Antibody mutations against archaeal elongation factor 1-beta

The target was elongation factor 1-beta from Archaea, or possibly one domain of it: MPGKVAVIFQVYADAGKEEAVKKEIVEKLNPKGVQLEEVAFGIKIIKVMFINDDQAGTTDKEEAELRKISGVNEVEVIDESLL

The starting antibody Fv, with each chain numbered sequentially: VH: QVQLVQSGAEVKKPGSSVKVSCKASGGPISRLTISWVRQAPGQGLEWMGWIRPFRDKPNYAQKFQGRVIITADESSNTAYMELNSLKSEDTAVYYCAKEHTRLEEEGGRYLIKTLDIWGQGTMVTVSS VL: DIVLTQTPLSLPVSLGDQASISCRSSQSVDDELGLNFLHWYLQKPGQSPKLLIYKISNLASGVPDRFSGSGSGTDFTLKISRVEAEDLGVYFCSQTDESGRYTFGAGTKLELK

Co-folded model of the target and the binder:
């Protein structure tokens, strides 16, 4: 779709809270996709994809909302690509 | 419809720099993700980095960090790759290539990234 | 860092032969949202590389159905059912890491005996 941007965030949660954080992300933000991924022994991260309009500030707002979720330690944009 | 046309071959001395151009047609460079890939004679493909339109910030392969500068100029619709402190090992054909991102929704949510349009290549020879 | 190991590095054939090229990845392909799917490119003599197969088994536009791709986990295969002269060249497998950085295999040269 012209004018659409795919964004993937990598979300680091408190140990043992990854499933709860994933659930809250889905409920509050309704992302295009969410995946829990094990990146090292016993360490899991949450990948979150949004499909946004090609507008300034949209990704920044999503990042801010992710950071407000209880149990989130860090949020990183790892992909931002025109579709 | 997008096409990429690169600058001509160059012969350089060790210690100098080279700047290869990649002119886009059929679409504005400001909306294209451009990767640079090189190929030394008789060898395989080596990714050097990309520049994305959204952030206008390059991402470089670790091997080239500190030596490569990738830029884009909207007014000339041209991307550039500059490689500094040249060595004989930098002798290669240098390609620019446009990234294609596909969203595939079957069975999940997938971003599929490929290099679908390539420039013709620019031979850079570094010799003493 | 992803390492892609291709075998063989050189594959001499006669026209009409079946050909099979292997690519083994140091990382399993298991990222549903991710960037780490395996792809194949062909570089014909004197030409730029061209996408041949994306996401393991999907033929790029204009690629004839004598080409196929398969595999899972870390082991992937490209097959040509009947080699034609236009198929000669170097085949590269490719994968991206989680940061969107590309890696290529060393290549397999398909050439006449």
């Amino acid at each position: 779709m012209p004018g659409k941007v795919a964004v993937i965030f990598q979300v680091y949660a408190d140990a043992g809270k990854e499933e709860a954080v994933k659930k809250e992300i889905v409920e509050k933000l309704n992302p295009k996709g969410v995946q829990l991924e094990e990146v090292a022994f016993g360490i899991k991260i949450i990948k979150v994809m949004f499909i946004n309009d090609d507008q300034a500030g949209t990704t920044d707002k999503e990042e801010a909302e992710l950071r407000k979720i209880s149990g989130v330690n860090e949020v990183e944009v790892i992909d931002e690509s025109l579709l | 419809q997008v096409q990429l046309v690169q600058s001509g071959a160059e012969v350089k001395k060790p210690g100098s720099s080279v700047k290869v151009s990649c002119k886009a047609s059929g679409g504005p460079i400001s909306r294209l993700t451009i990767s640079w890939v090189r190929q030394a004679p008789g060898q395989g493909l080596e990714w050097m980095g990309w520049i994305r339109p959204f952030r206008d910030k390059p991402n470089y392969a670790q091997k080239f960090q500190g030596r490569v500068i990738i830029t884009a100029d909207e007014s000339s619709n041209t991307a550039y790759m500059e490689l500094n402190s040249l060595k004989s090992e930098d002798t290669a054909v240098y390609y620019c290539a446009k990234e294609h991102t596909r969203l595939e929704e079957e069975g999940g949510r997938y971003l599929i990234k490929t290099l679908d349009i390539w420039g013709q290549g620019t031979m850079v020879t570094v010799s003493s | 860092d992803i390492v892609l190991t291709q075998t063989p590095l050189s594959l001499p054939v006669s026209l009409g032969d079946q050909a099979s090229i292997s690519c083994r990845s140091s990382q399993s392909v298991d990222d549903e949202l991710g960037l780490n799917f395996l792809h194949w490119y062909l570089q014909k003599p004197g030409q730029s590389p061209k996408l041949l197969i994306y996401k393991i088994s999907n033929l790029a536009s204009g690629v004839p159905d004598r080409f196929s791709g398969s595999g899972s986990g870390t082991d992937f295969t490209l097959k040509i059912s009947r080699v034609e002269a236009e198929d000669l060249g170097v085949y590269f497998c490719s994968q991206t890491d989680e940061s969107g950085r590309y890696t290529f295999g060393a290549g397999t040269k398909l050439e006449l005996k």

All structures and effects described here came from computation, and none from experiment.

In the presence of heavy R31F, predicted binding to the target appeared diminished. Heavy R31, in CDR-H1, had formed a salt bridge with target D54 and rested against target L82. The phenylalanine mutant could not be placed with confidence, so its contacts were uncertain. An aromatic ring cannot pair with a carboxylate, which suggested that the charge mattered here. The starting design remained the baseline.

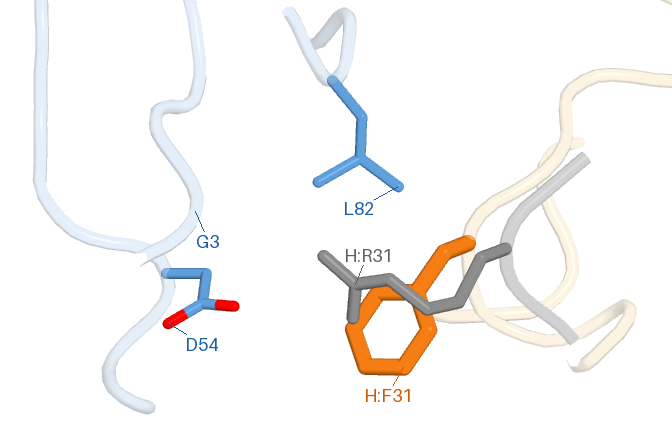
Heavy R31F near target G3, D54 and L82, with the old side chain gray, the new one orange and target residues blue. Each close-up shows one of several predicted models, with close polar atoms joined by dashes; the text follows the consensus of the predictions, so the two can differ.

With heavy L103I and L111W together in CDR-H3, the modelled binder held the target less firmly. L103 had touched target M49, I51 and L83, while L111 had covered target A6, I8 and M49. The mutant bound in a different pose. I103 traded L83 for K32, and W111 left A6, spread over G33 to Q35, K47 and V48, and made a backbone hydrogen bond to Q35. The indole may have been too large for the leucine's site, though the two mutations could not be judged separately. Both were dropped.

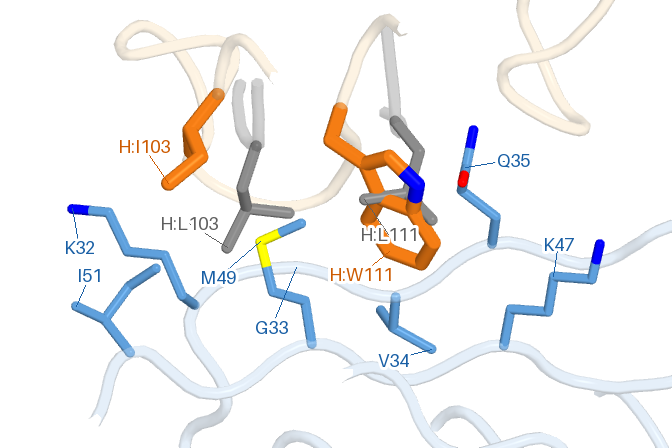
Heavy L111W and L103I near target K32 to Q35, K47, M49 and I51, with the old binder laid onto the new pose.

The heavy H100N mutant was predicted to bind more tightly than the baseline. Neither histidine nor asparagine at this CDR-H3 position touched the target consistently. Elsewhere, heavy F54 gained contact with target S81. An indirect effect on loop shape was possible, but the contacts offered no clear explanation. N100 joined the baseline.

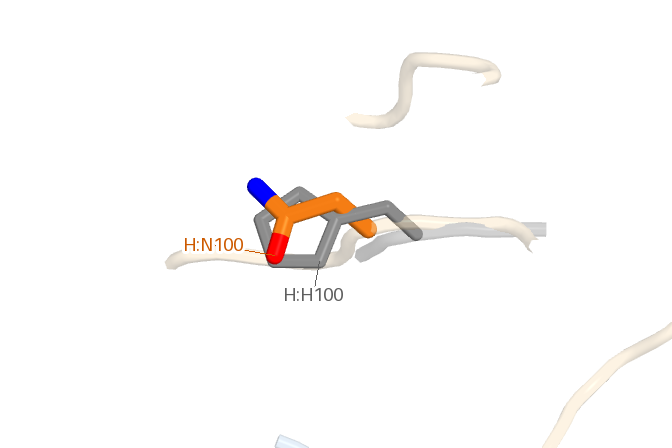
Heavy H100N, with no target residue close enough to be drawn.

In the presence of heavy R109P, computed binding appeared enhanced. The CDR-H3 arginine had hydrogen bonded to the backbone of target K32 and lain against K32 and G33. Proline gave up that bond and sat against target K32 and M49, while heavy L103 lost its own contact with M49. Removing a long, positively charged side chain from beside a lysine plausibly outweighed those losses. P109 was carried forward.

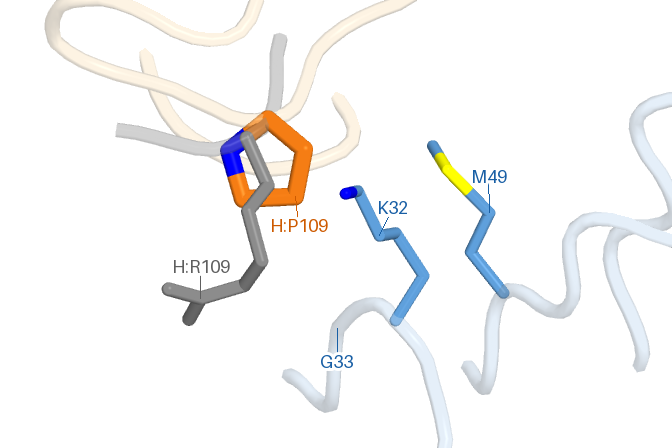
Heavy R109P beside target K32, G33 and M49.

With heavy P109A, the binder was expected to hold the target about as firmly. Alanine kept the contact with target K32 but no longer reached M49. This suggested that the previous gain owed more to a small, uncharged side chain than to the rigidity of proline. The baseline kept P109.

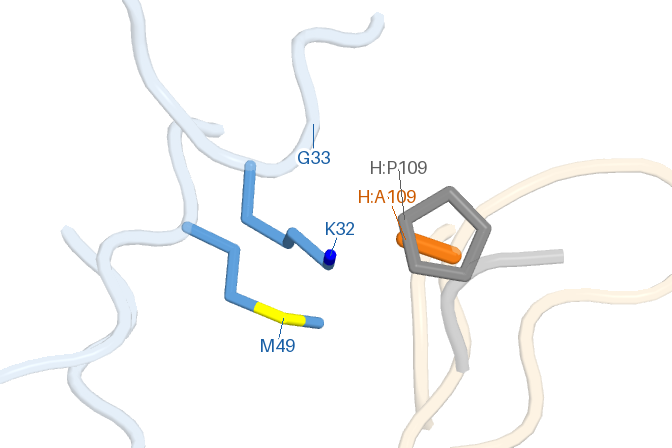
Heavy P109A beside target K32, G33 and M49.

The heavy R52V mutant came out looser than the baseline in the prediction. From CDR-H2, R52 had formed a salt bridge with target D79, hydrogen bonded to the E80 backbone and to S81, and leaned on S81. Valine only grazed E80, and heavy R31 lost touch with target L82. A short hydrocarbon could supply neither the charge nor the hydrogen bond donors that this acidic strand seemed to need. R52 stayed.

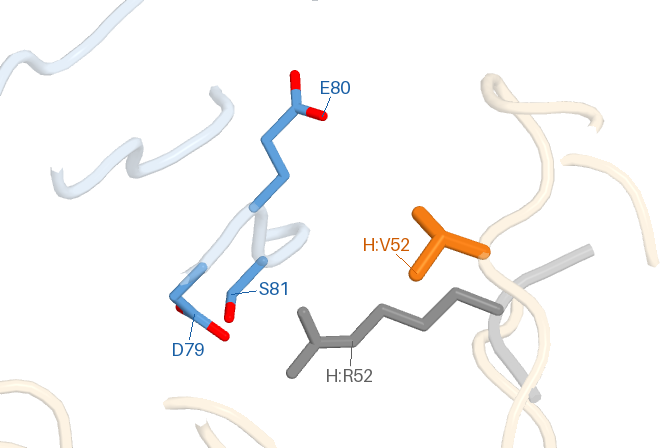
Heavy R52V facing target D79, E80 and S81.

In the presence of heavy R52Y, modelled binding also appeared diminished. Tyrosine was long enough to lie against target E80 and L82, but it made none of the arginine's polar bonds, and heavy R31 again lost L82. Taken with valine, this implied that filling the space could not replace the guanidinium group. The baseline was unchanged.

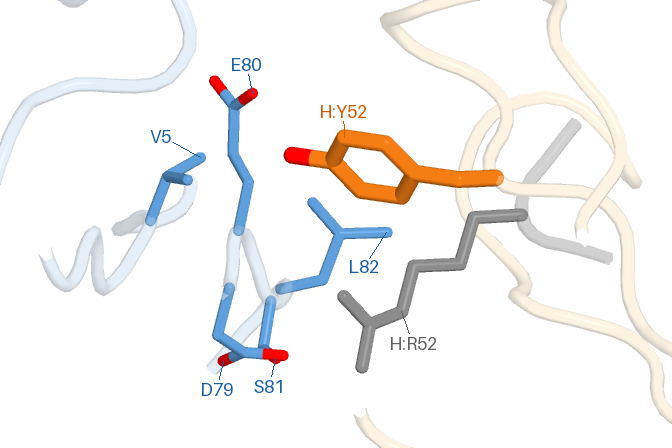
Heavy R52Y near target V5 and D79 to L82.

With heavy T101S and light S99R together, the binder was predicted to hold the target more firmly. In CDR-H3, T101 had rested on target S81, whereas serine merely brushed S81, L82 and L83. In CDR-L3, S99 had scarcely reached target I78, whereas arginine lay against it and formed a salt bridge with target E76.

Other contacts changed too. Heavy L103 regained M49, heavy P109 moved from K32 toward V34 and Q35, and heavy E105 lost its contact and salt bridge with K32. The new charge pair was an attractive explanation, but neither mutation was tried alone. Both entered the baseline.

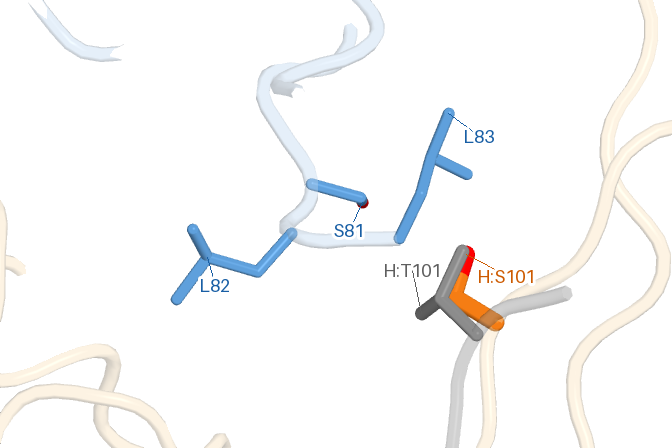
Heavy T101S beside target S81, L82 and L83.

The heavy R55K mutant was computed to be on par with the baseline. This CDR-H2 arginine had formed salt bridges with target D54 and E80. Lysine kept both the salt bridge and the close contact with E80, but let go of D54. Either positive side chain seemed adequate, perhaps because heavy R31 was also available to pair with D54. R55 was retained.

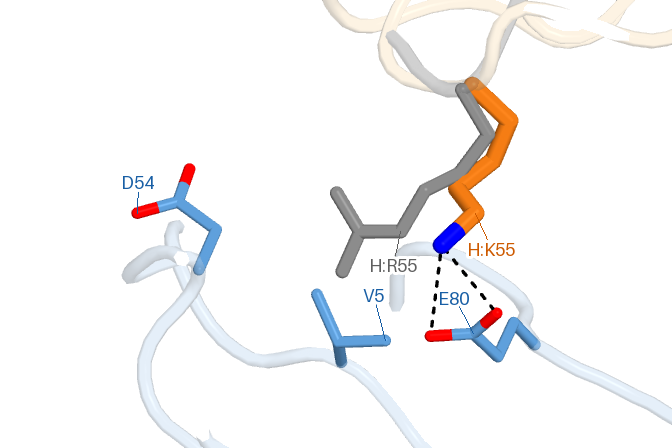
Heavy R55K near target V5, D54 and E80.

In the presence of heavy P109F, predicted binding appeared sharply diminished. By now the proline was nestled against target G33, V34, Q35, K47, V48 and M49, and phenylalanine kept only G33. Heavy Y110 lost its contact with Q35 and its hydrogen bond to E37, and heavy L103 lost L83, although heavy E105 recovered its salt bridge with K32. The large ring probably could not fit where proline did and dislodged the neighboring residues. P109 stayed.

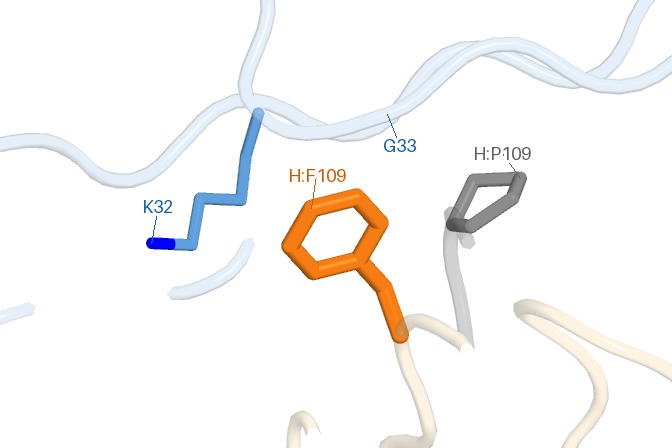
Heavy P109F near target K32 and G33, with the old binder laid onto the new pose.

With heavy S101Q and P109I together, the modelled binder held the target much less firmly. Glutamine, like serine, only skimmed target S81 to L83. Isoleucine exchanged the proline's broad footprint for target K32 and M49 alone, while heavy Y110 lost Q35 and heavy L111 lost I8. This fitted the idea of limited room at position 109, although the glutamine could have contributed. Neither mutation was kept.

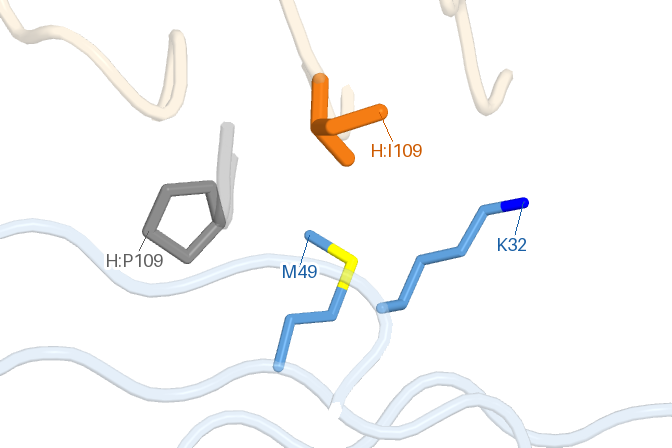
Heavy P109I near target K32 and M49, with the old binder laid onto the new pose.

The light E98N mutant was predicted to bind about as well as the baseline. In CDR-L3, the glutamate had formed a salt bridge with target K47 and touched I78, but it also sat near the like charge of target E37. Asparagine kept only the I78 contact. Losing an attraction and a repulsion together may have left little net change. The baseline kept E98.

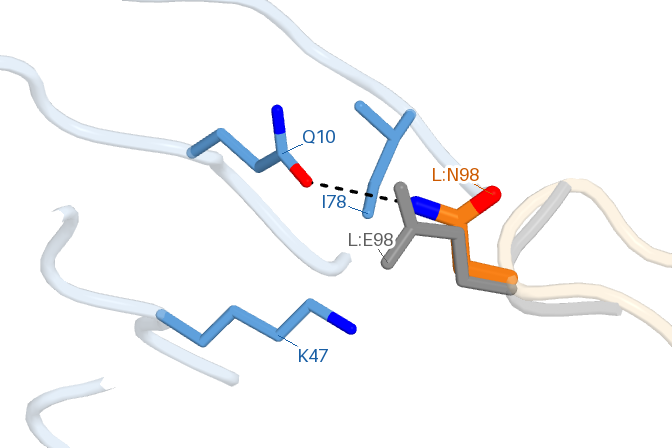
Light E98N near target Q10, K47 and I78.

In the presence of light E32Q, computed binding appeared essentially unaffected. Neither side chain at this CDR-L1 position made lasting contact with the target, so removing the charge presumably had little to alter. The mutation was not adopted.

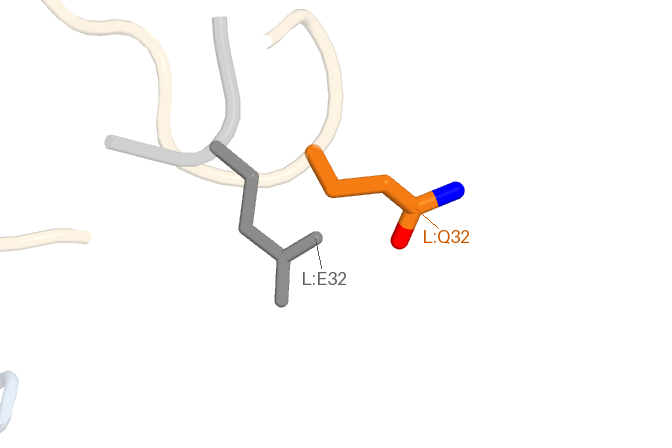
Light E32Q, with no target residue close enough to be drawn.

With heavy R52Y and G108T together, the binder was expected to hold the target far less firmly. Tyrosine again replaced the polar bonds to target D79, E80 and S81 with simple contact against E80 and L82. In CDR-H3, G108 had lightly touched target G33 and M49, while threonine made no consistent contact.

The pose shifted as well. Heavy P109 slid from V34 and Q35 back to K32, heavy E105 paired with K32 again, and heavy F54 lost L82. The drop was larger than with R52Y alone, hinting that a side chain at 108 crowded the loop, but that earlier mutant had been built on a different baseline. Both mutations were discarded.

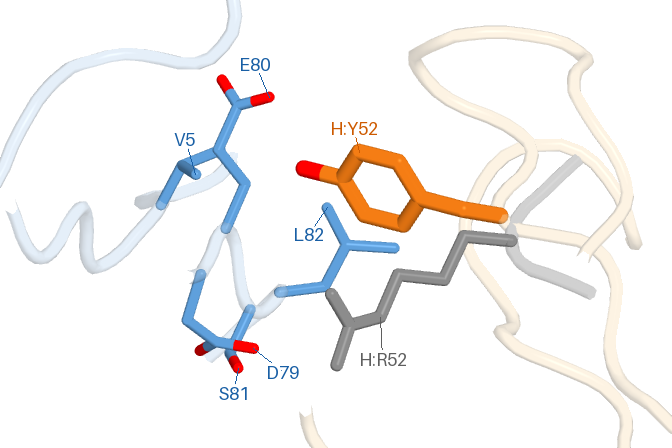
Heavy R52Y near target V5 and D79 to L82.

The mutant combining heavy F54K and L103Y was on par with the baseline in the prediction. In CDR-H2, F54 had covered target V5 and L82, and lysine found no stable partner. In CDR-H3, tyrosine kept the leucine's contacts with target M49 and L83 and added K32 and I51, while heavy E105 regained its salt bridge with K32. A loss in one loop may have offset a gain in the other, or both mutations may have mattered little. The baseline stood.

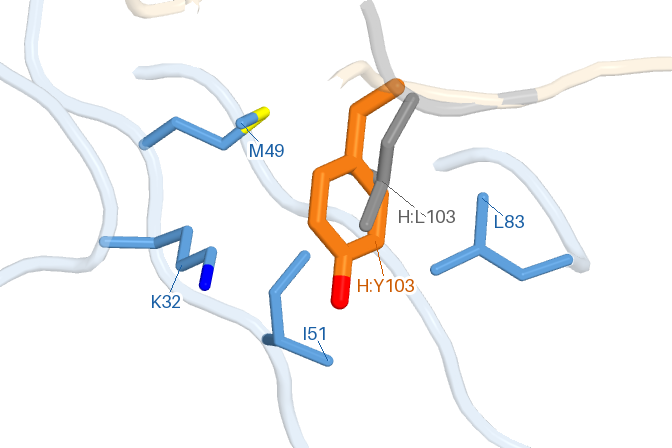
Heavy L103Y near target K32, M49, I51 and L83.

The best design therefore carried heavy H100N, T101S and R109P with light S99R. It had a confidently modelled interface and was predicted to bind far better than the starting antibody.

Its sequence was: VH: QVQLVQSGAEVKKPGSSVKVSCKASGGPISRLTISWVRQAPGQGLEWMGWIRPFRDKPNYAQKFQGRVIITADESSNTAYMELNSLKSEDTAVYYCAKENSRLEEEGGPYLIKTLDIWGQGTMVTVSS VL: DIVLTQTPLSLPVSLGDQASISCRSSQSVDDELGLNFLHWYLQKPGQSPKLLIYKISNLASGVPDRFSGSGSGTDFTLKISRVEAEDLGVYFCSQTDERGRYTFGAGTKLELK

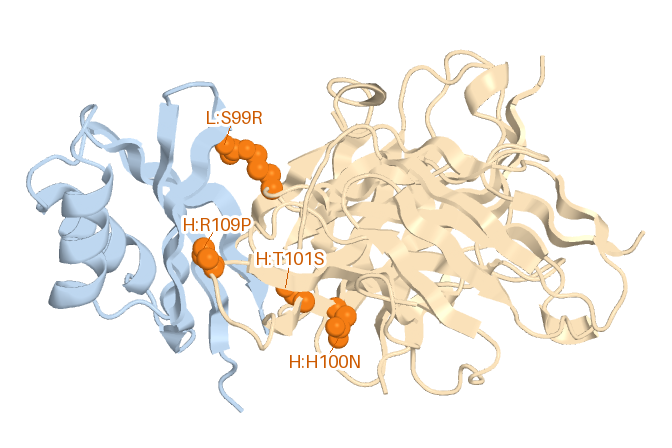
The whole final complex, with the target pale blue, the binder pale orange and side chains that differ from the start shown as orange spheres.

Overall, the predictions favored positive side chains facing the target's acidic residues. The clearest case was arginine at heavy 52, bonded to target D79, E80 and S81. Arginine at heavy 31 paired with D54, and either arginine or lysine at heavy 55 served for E80. Heavy K113 also met D79 and S81, though it was never varied, and light R99 reached E76 as part of a favorable pair of mutations.

On the neighboring strands, the predictions favored a compact, uncharged residue at heavy 109, with proline fitting against target G33 to Q35 and K47 to M49. Beside it, heavy Y110 hydrogen bonded to E37 and heavy L111 covered A6 and I8. Heavy L103 and F54 supplied hydrophobic contact with M49 and L83 and with V5 and L82, respectively, although replacing them together was tolerated. Asparagine was preferred to histidine at heavy 100 for unclear reasons, while the charges at light 32 and 98 seemed dispensable.

The predictions argued against trading the arginines at heavy 31 or 52 for hydrophobic or aromatic residues, and against bulk at heavy 109. Threonine at heavy 108 and tryptophan at heavy 111 also warranted caution, though each was seen only alongside another mutation.